Target, a BON domain-containing protein from Planctomycetia (possibly a single domain of it): MDSRIAVEVASLADQVADQIRRSTYGRIRNLRVEEDEGRVVVTGEVRTWHAKQQALQGALELLSGDRFRERITVVGPVLSGR

Starting nanobody: QVQLVESGGGLVQPGGSLRLSCAASGRTSGNYADNWVRQPPGKGLEWVSGINGDGSLKTYADSVEGRFTIIRDNDKKMVYLQMTSLKTEDTAVYYCARTDDDDPDKEYEGQGTQVTVSS

Backbone model:
């Protein structure tokens, strides 16, 4: 891999993906962030409603709400209310 | 401690409207992330809608977007789900879930309220 290619600036999708991984502390799986028709579409899987909220907050640091569509699912049978 | 109580469910015809309420008791201040989650008969939990801590983001599942609206009234400690154009597929037990910003490891859920959409 030629290291000169690294001078290219990270895309908005890549920046959003990095932010979401940070805000969820890596707990999001199968994360995919794509630009589509001027919106950013986020797909992925988390295990808790809390982690879903963390992902949404991360995306909002880089995007307005009307430029963002989330398809983050909570997988597994866990109700987290005790 | 936070307690959540859902209400407003019932039997409604397709095309009808309902407003679900979620009353929170306990701490009166702070930012909360709130979510509506439902469990259709014989299926697992399905996320419906969410509102983030400062209220700047409202999000909806594709299946309900344009028909459901999440509303939070911090003064009354209430979260609502305004449902319109109801379909039989919306039949489920609906739960509200809340995450407290002061203790993000705790998620609270109520006991649920039944919504049945049937002719």
């Amino acid at each position: 891999m030629d290291s000169r290619i690294a001078v290219e600036v990270a895309s908005l999708a890549d920046q959003v993906a990095d932010q979401i991984r940070r805000s969820t502390y890596g707990r999001i799986r199968n994360l995919r962030v794509e630009e589509d028709e001027g919106r950013v579409v986020v797909t992925g899987e988390v295990r808790t409603w809390h982690a879903k909220q963390q992902a949404l907050q991360g995306a909002l640091e880089l995007l307005s709400g009307d430029r963002f569509r989330e398809r983050i699912t909570v997988v597994g049978p866990v109700l987290s209310g005790r | 401690q936070v307690q959540l109580v859902e209400s407003g469910g019932g039997l409604v015809q397709p095309g009808g409207s309902l407003r679900l309420s979620c009353a929170a008791s306990g701490r009166t201040s702070g930012n909360y992330a709130d979510n509506w989650v439902r469990q259709p008969p014989g299926k697992g939990l399905e996320w419906v809608s969410g509102i983030n801590g400062d209220g700047s983001l409202k999000t909806y599942a594709d299946s309900v977007e344009g028909r459901f609206t999440i509303i939070r009234d911090n003064d009354k400690k209430m979260v609502y789900l305004q449902m319109t154009s109801l379909k039989t597929e919306d039949t489920a037990v609906y739960y509200c879930a809340r995450t407290d910003d002061d203790d993000p490891d705790k998620e609270y859920e109520g006991q649920g309220t039944q919504v049945t959409v049937s002719s």

The site centers on a target helix carrying Trp49, His50, Lys52, Gln53, Leu56, Gln57 and Leu60, along with a loop around Leu79 and Ser80. Numbering is sequential along each chain and follows no antibody scheme. Target residues are marked as such, and all others belong to the nanobody.

Every structure and effect here comes from comparing predicted complexes, so nothing is measured. Each design is made from, and judged against, the best one so far, called the reference.

## Design 1: position 107

Glu107→Ile is predicted to be deleterious. Glu107 lies against target Trp49 and hydrogen-bonds to the backbone of target His50. Isoleucine cannot make that bond, which may be why the variant has no reliable placement.

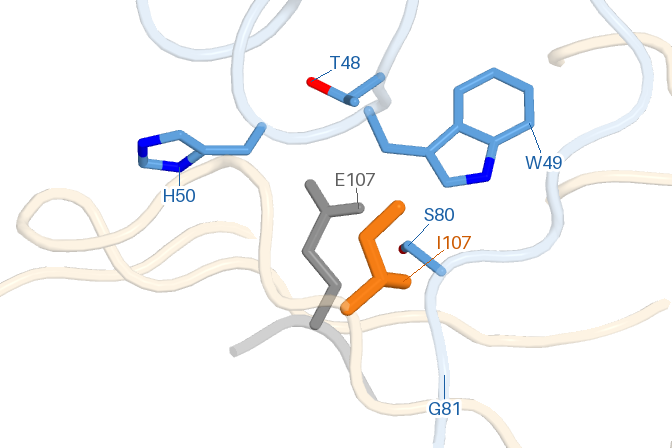
Glu107→Ile overlaid on the reference pose, with the old side chain gray, the new one orange, and target residues including Thr48, Trp49 and His50 blue. Dashes in these pictures mark polar contacts in a single prediction; a bond that most other predictions lack is treated as absent in the text.

## Design 2: position 108

Tyr108→Met is predicted to be neutral. Neither side chain keeps a steady hold on the target. Neighboring Glu109 gains a hydrogen bond to the backbone of target Ser80, but the starting sequence remains the reference.

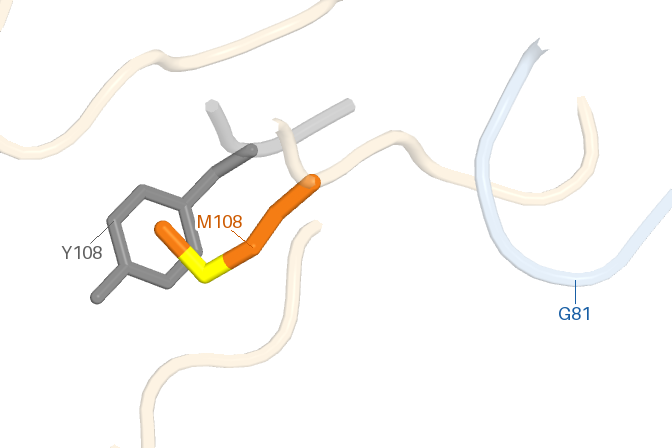
Tyr108→Met beside target Gly81.

## Design 3: positions 35 and 99

The pair Asn35→Ser + Thr99→Ile is computed to be unfavorable. In the reference, Asn35 grazes target Trp49 and Thr99 rests on target His50. The variant cannot be placed with confidence, and either swap could be responsible.

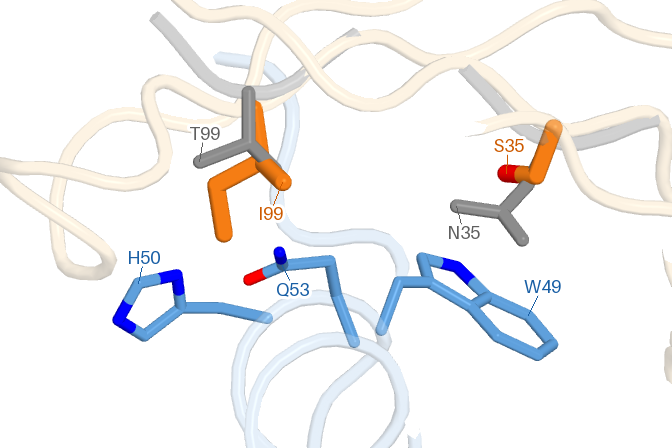
Asn35→Ser + Thr99→Ile overlaid on the reference pose, with target Trp49, His50 and Gln53.

## Design 4: position 57

For Leu57→Tyr, the predicted effect is neutral. Leucine contacts target Leu56, Leu60 and Phe68, while tyrosine keeps the last two and meets target Gly65. This looks like an even trade in packing, and the swap is not kept.

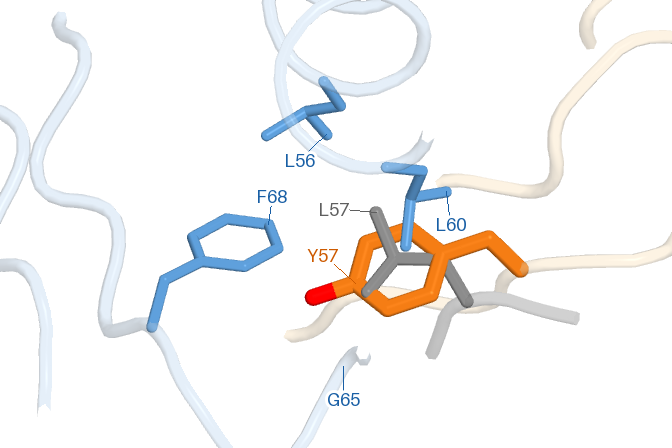
Leu57→Tyr with target Leu56, Leu60, Gly65 and Phe68.

## Design 5: position 107

Glu107→Trp is computed to be unfavorable. No dependable pose emerges. The bulky indole cannot stand in for a carboxylate as a hydrogen-bond acceptor, so the link to the backbone of target His50 is probably lost.

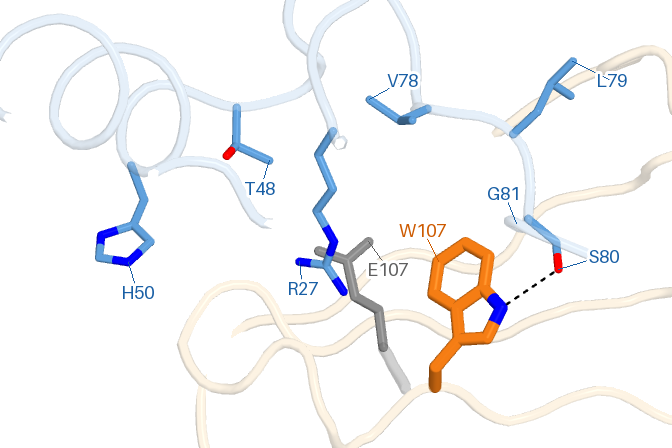
Glu107→Trp among target Arg27, Thr48, His50 and Leu79.

## Design 6: position 108

Tyr108→Trp is predicted to be neutral, so the reference stands. Tyr108 has no consistent target contact to lose, and the variant's placement is too uncertain to say what tryptophan does.

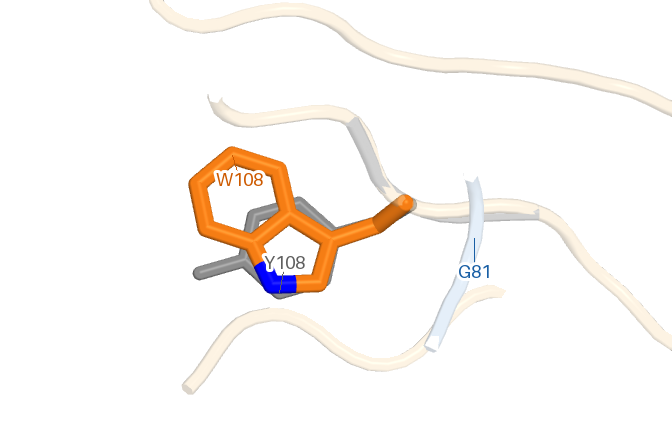
Tyr108→Trp overlaid on the reference pose, near target Gly81.

## Design 7: position 57

Leu57→Val is predicted to be beneficial, and this design becomes the reference. The side chain leaves target Leu56, Leu60 and Phe68 and settles against target Gln57. Meanwhile, the backbones of Asp34 and Ile51 gain hydrogen bonds to target Gln53, and Val37 reaches target Leu79. Giving up hydrophobic contact usually costs something, but the shorter side chain may let the nanobody seat differently along the helix.

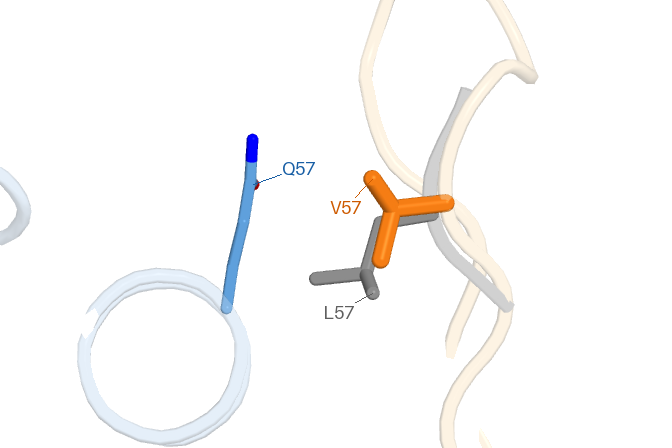
Leu57→Val at target Gln57, with the previous binder overlaid on the new pose.

## Design 8: position 107

The swap Glu107→Met is computed to be strongly unfavorable. In the current reference, Glu107 contacts target Thr48 and Trp49 and hydrogen-bonds to the backbone of target Trp49 and His50. Methionine has similar reach but yields no trustworthy pose, suggesting that the carboxylate matters more than length.

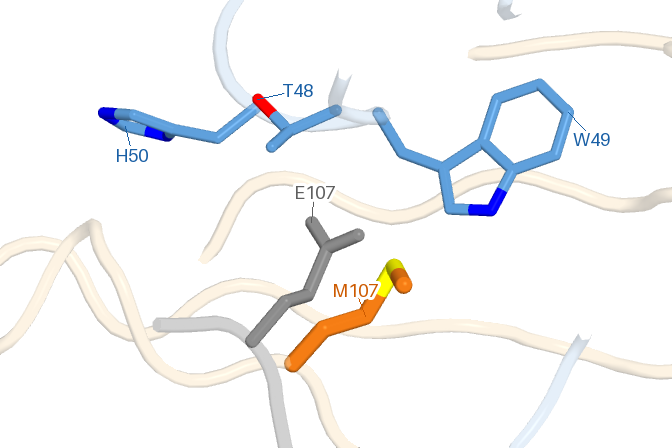
Glu107→Met with target Thr48, Trp49 and His50.

## Design 9: positions 59 and 107

Together, Thr59→Arg + Glu107→Arg are predicted to be strongly deleterious. Thr59 only brushes target Gln53, Leu56 and Leu60, whereas Glu107 bonds to the target backbone. The variant has no reliable placement. Charge reversal at 107 is a plausible cause, though the added bulk at 59 could contribute.

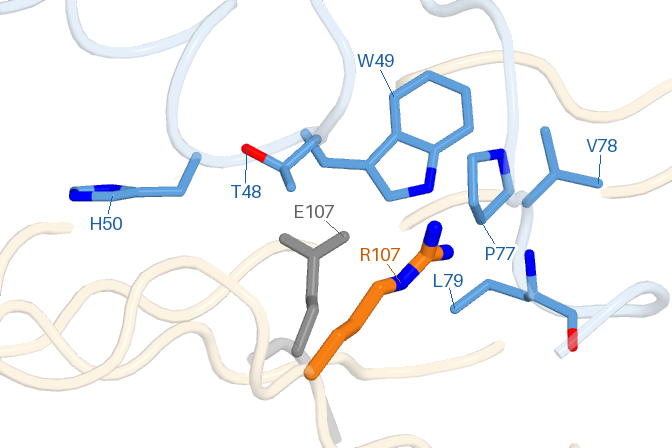
Glu107→Arg overlaid on the reference pose, with target Thr48, Trp49, His50 and Leu79.

## Design 10: position 33

Ala33→Val is computed to be favorable and is carried forward. Alanine contacts target His50, and valine's extra methyl groups extend the packing to target Gln53. That glutamine loses its hydrogen bonds with Asp34, Asn35 and Ile51 but gains one with Thr59, while Glu109 comes to rest on target Ser80. The gains apparently outweigh the losses.

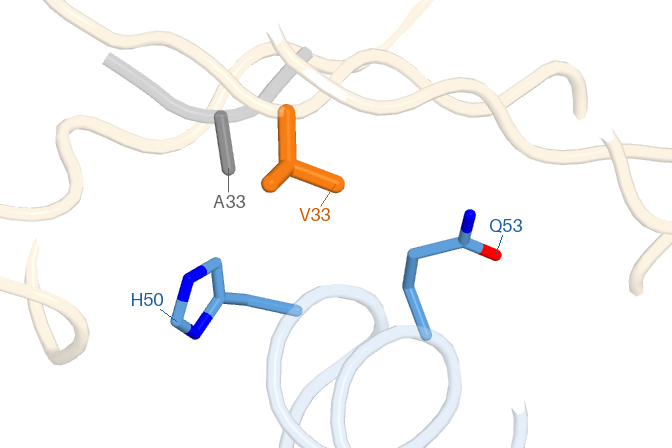
Ala33→Val with target His50 and Gln53.

## Design 11: positions 34 and 57

Asp34→Ile + Val57→Phe is predicted to be deleterious. Position 34 has no stable target contact before or after. Phenylalanine keeps target Gln57 and adds target Leu56 and Leu60, yet Val33 and Thr59 lose their interactions with target Gln53, and Asp101 loses a hydrogen bond to target His50. The ring may gain local packing at the expense of the wider fit, but the two swaps are not separated here.

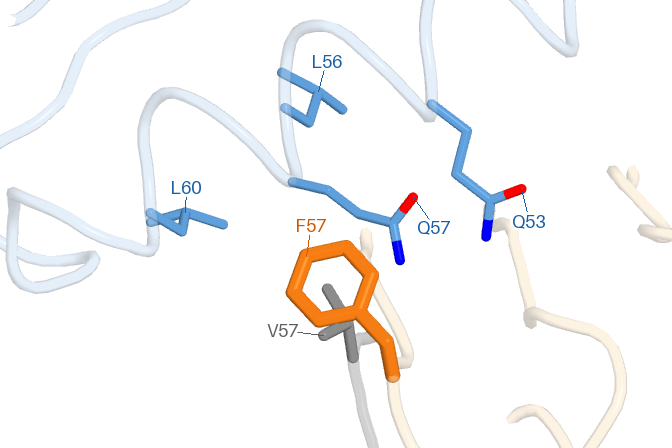
Val57→Phe with target Gln53, Leu56, Gln57 and Leu60.

## Design 12: positions 33 and 52

The combination Val33→Ala + Asn52→Thr is computed to be unfavorable. Alanine keeps target His50 but lets go of target Gln53, and threonine, like asparagine, only skims target Gln53 and Gln57. Pro104 picks up target Arg27, which seemingly fails to offset losing the Thr59 and Asp101 hydrogen bonds and the contact between Glu109 and target Ser80.

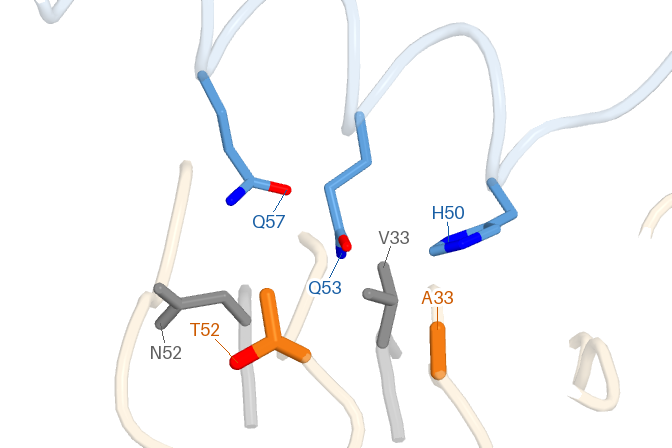
Val33→Ala + Asn52→Thr with target His50, Gln53 and Gln57.

## Design 13: positions 33 and 34

Val33→Ala + Asp34→Ile is computed to be favorable, making this the new reference. Ala33 only grazes target His50 and Gln53, and Ile34 just reaches the latter. Farther away, Glu109 trades target Ser80 for a salt bridge with target Arg82, Pro104 meets target Arg27, and the Thr59 and Asp101 hydrogen bonds disappear.

This sequence differs from design 7 only by Ile34, so isoleucine appears helpful alongside Ala33, although its own faint contact does not explain why.

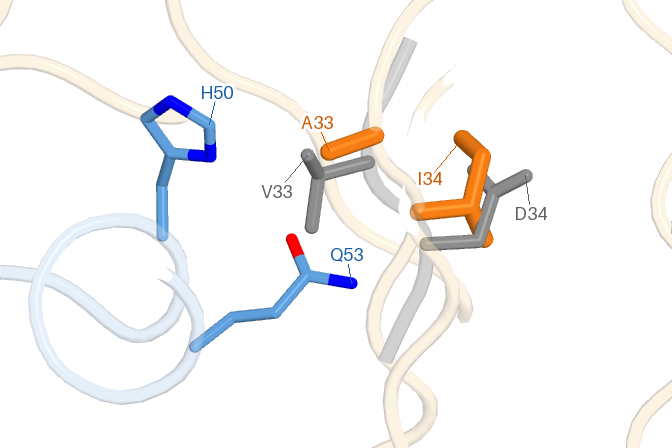
Val33→Ala + Asp34→Ile with target His50 and Gln53.

## Design 14: position 107

Glu107→Lys is predicted to be strongly deleterious. The reference glutamate bonds to the backbone of target Trp49 and His50, and its own backbone bonds to that of target Ser80. With lysine, no convincing pose is found. Exposed NH groups at the start of a helix suit a negatively charged acceptor, so a positive donor is probably a poor match.

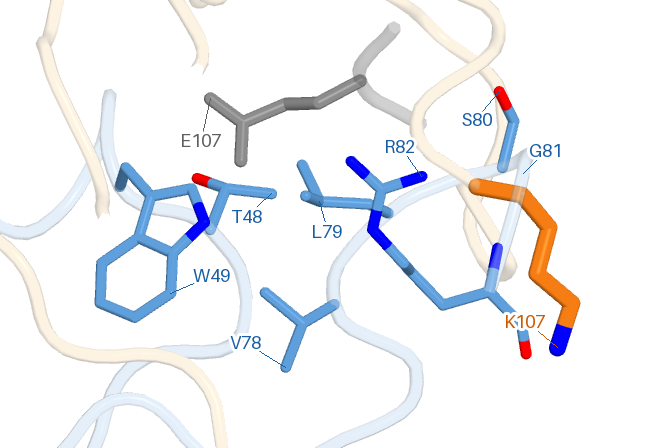
Glu107→Lys overlaid on the reference pose, with target Thr48, Trp49, Ser80 and Arg82.

## Design 15: positions 57 and 107

For Val57→Ser + Glu107→Ser, the computed effect is unfavorable. Ser57 still contacts target Gln57, but Ser107 merely brushes target Trp49 and Val78, without glutamate's hydrogen bonds. Glu109 also loses its salt bridge to target Arg82. Serine seems too short for position 107, although a cost at 57 cannot be excluded.

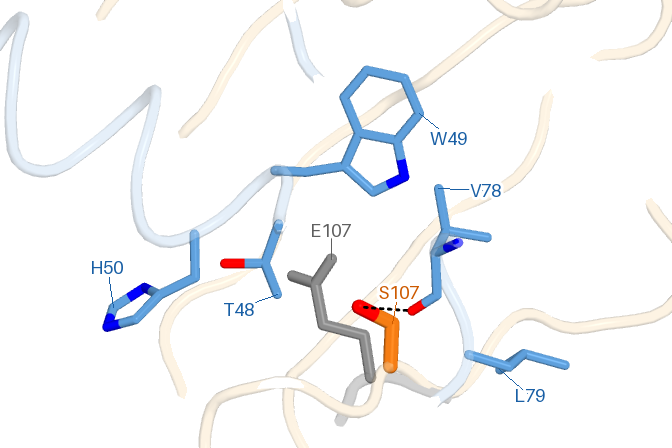
Glu107→Ser with target Thr48, Trp49, His50 and Val78.

## Design 16: positions 52 and 108

Asn52→Thr + Tyr108→Phe is predicted to be beneficial, and both swaps join the reference. Where Asn52 made only glancing contact, Thr52 sits against target Gln57 and bonds through its backbone to target Gln53. Asn35 and the Ile34 backbone also gain hydrogen bonds to target Gln53, while Pro104 and Glu109 release target Arg27 and Arg82, respectively. Either ring at 108 just skims target Ser80.

The contacts point toward Thr52, but it made no such bond in design 12, so the credit stays with the pair in this background.

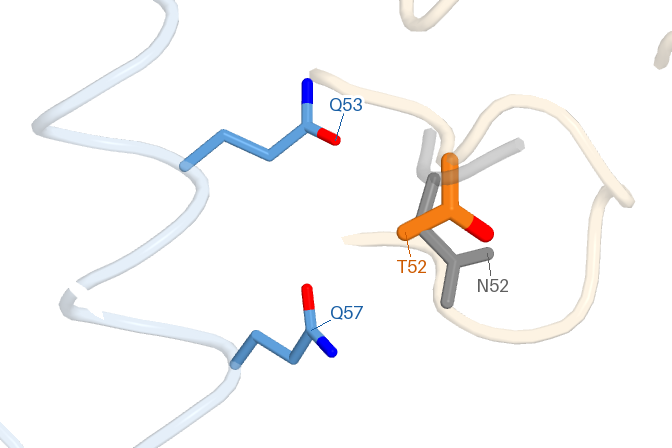
Asn52→Thr with target Gln53 and Gln57.

## Design 17: position 33

Ala33→Trp is computed to be strongly unfavorable. Alanine lightly touches target His50 and Gln53, and the tryptophan variant cannot be placed reliably. A space that accepted valine in design 10 is probably too tight for an indole.

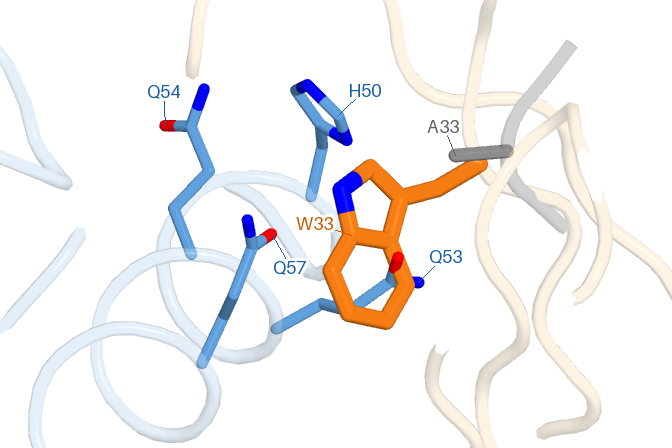
Ala33→Trp overlaid on the reference pose, with target His50, Gln53, Gln54 and Gln57.

## Design 18: position 58

Lys58→Thr is predicted to be neutral and is not kept. Lysine has no persistent target contact and threonine scarcely reaches target Leu60, as fits a position at the rim of the interface.

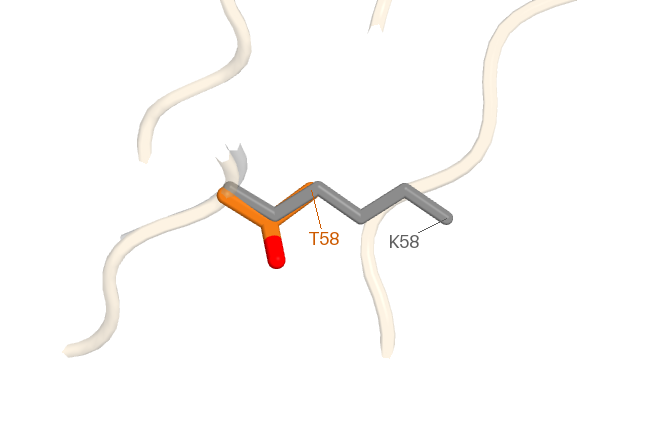
Lys58→Thr, with no target residue close enough to draw.

## The resulting design

Design 16 is the best overall, carrying Asp34→Ile + Asn52→Thr + Leu57→Val + Tyr108→Phe. It is computed to be far more favorable than the start, and its interface is predicted with confidence.

Its sequence: QVQLVESGGGLVQPGGSLRLSCAASGRTSGNYAINWVRQPPGKGLEWVSGITGDGSVKTYADSVEGRFTIIRDNDKKMVYLQMTSLKTEDTAVYYCARTDDDDPDKEFEGQGTQVTVSS

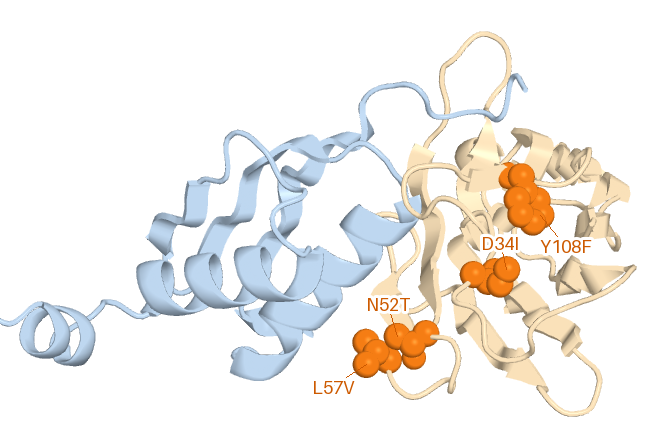
The whole final complex, with the target pale blue, the nanobody pale orange, and side chains that differ from the start as orange spheres.

## What this target wants

The predictions most consistently favor glutamate at 107, accepting hydrogen bonds from the backbone of target Trp49 and His50. Hydrophobic Val37, Leu45 and Trp47 surround target Trp49, Asp105 pairs with target Arg27, and Glu109 bonds to target Ser80, though none of these five positions is varied.

Along the helix, the favored arrangement uses compact side chains: alanine or valine at 33, Thr99 on target His50, and Thr52 and Val57 on target Gln57. Target Gln53 is held by Asn35 and the backbones of Ile34 and Thr52, and the value of those last two residues appears to depend on the accompanying swaps. Positions 58 and 108 look tolerant.

The predictions argue against a hydrophobic, positive or short replacement for Glu107, and against a large ring at 33. Aromatic residues at 57 show no predicted advantage, even when they touch more of the target.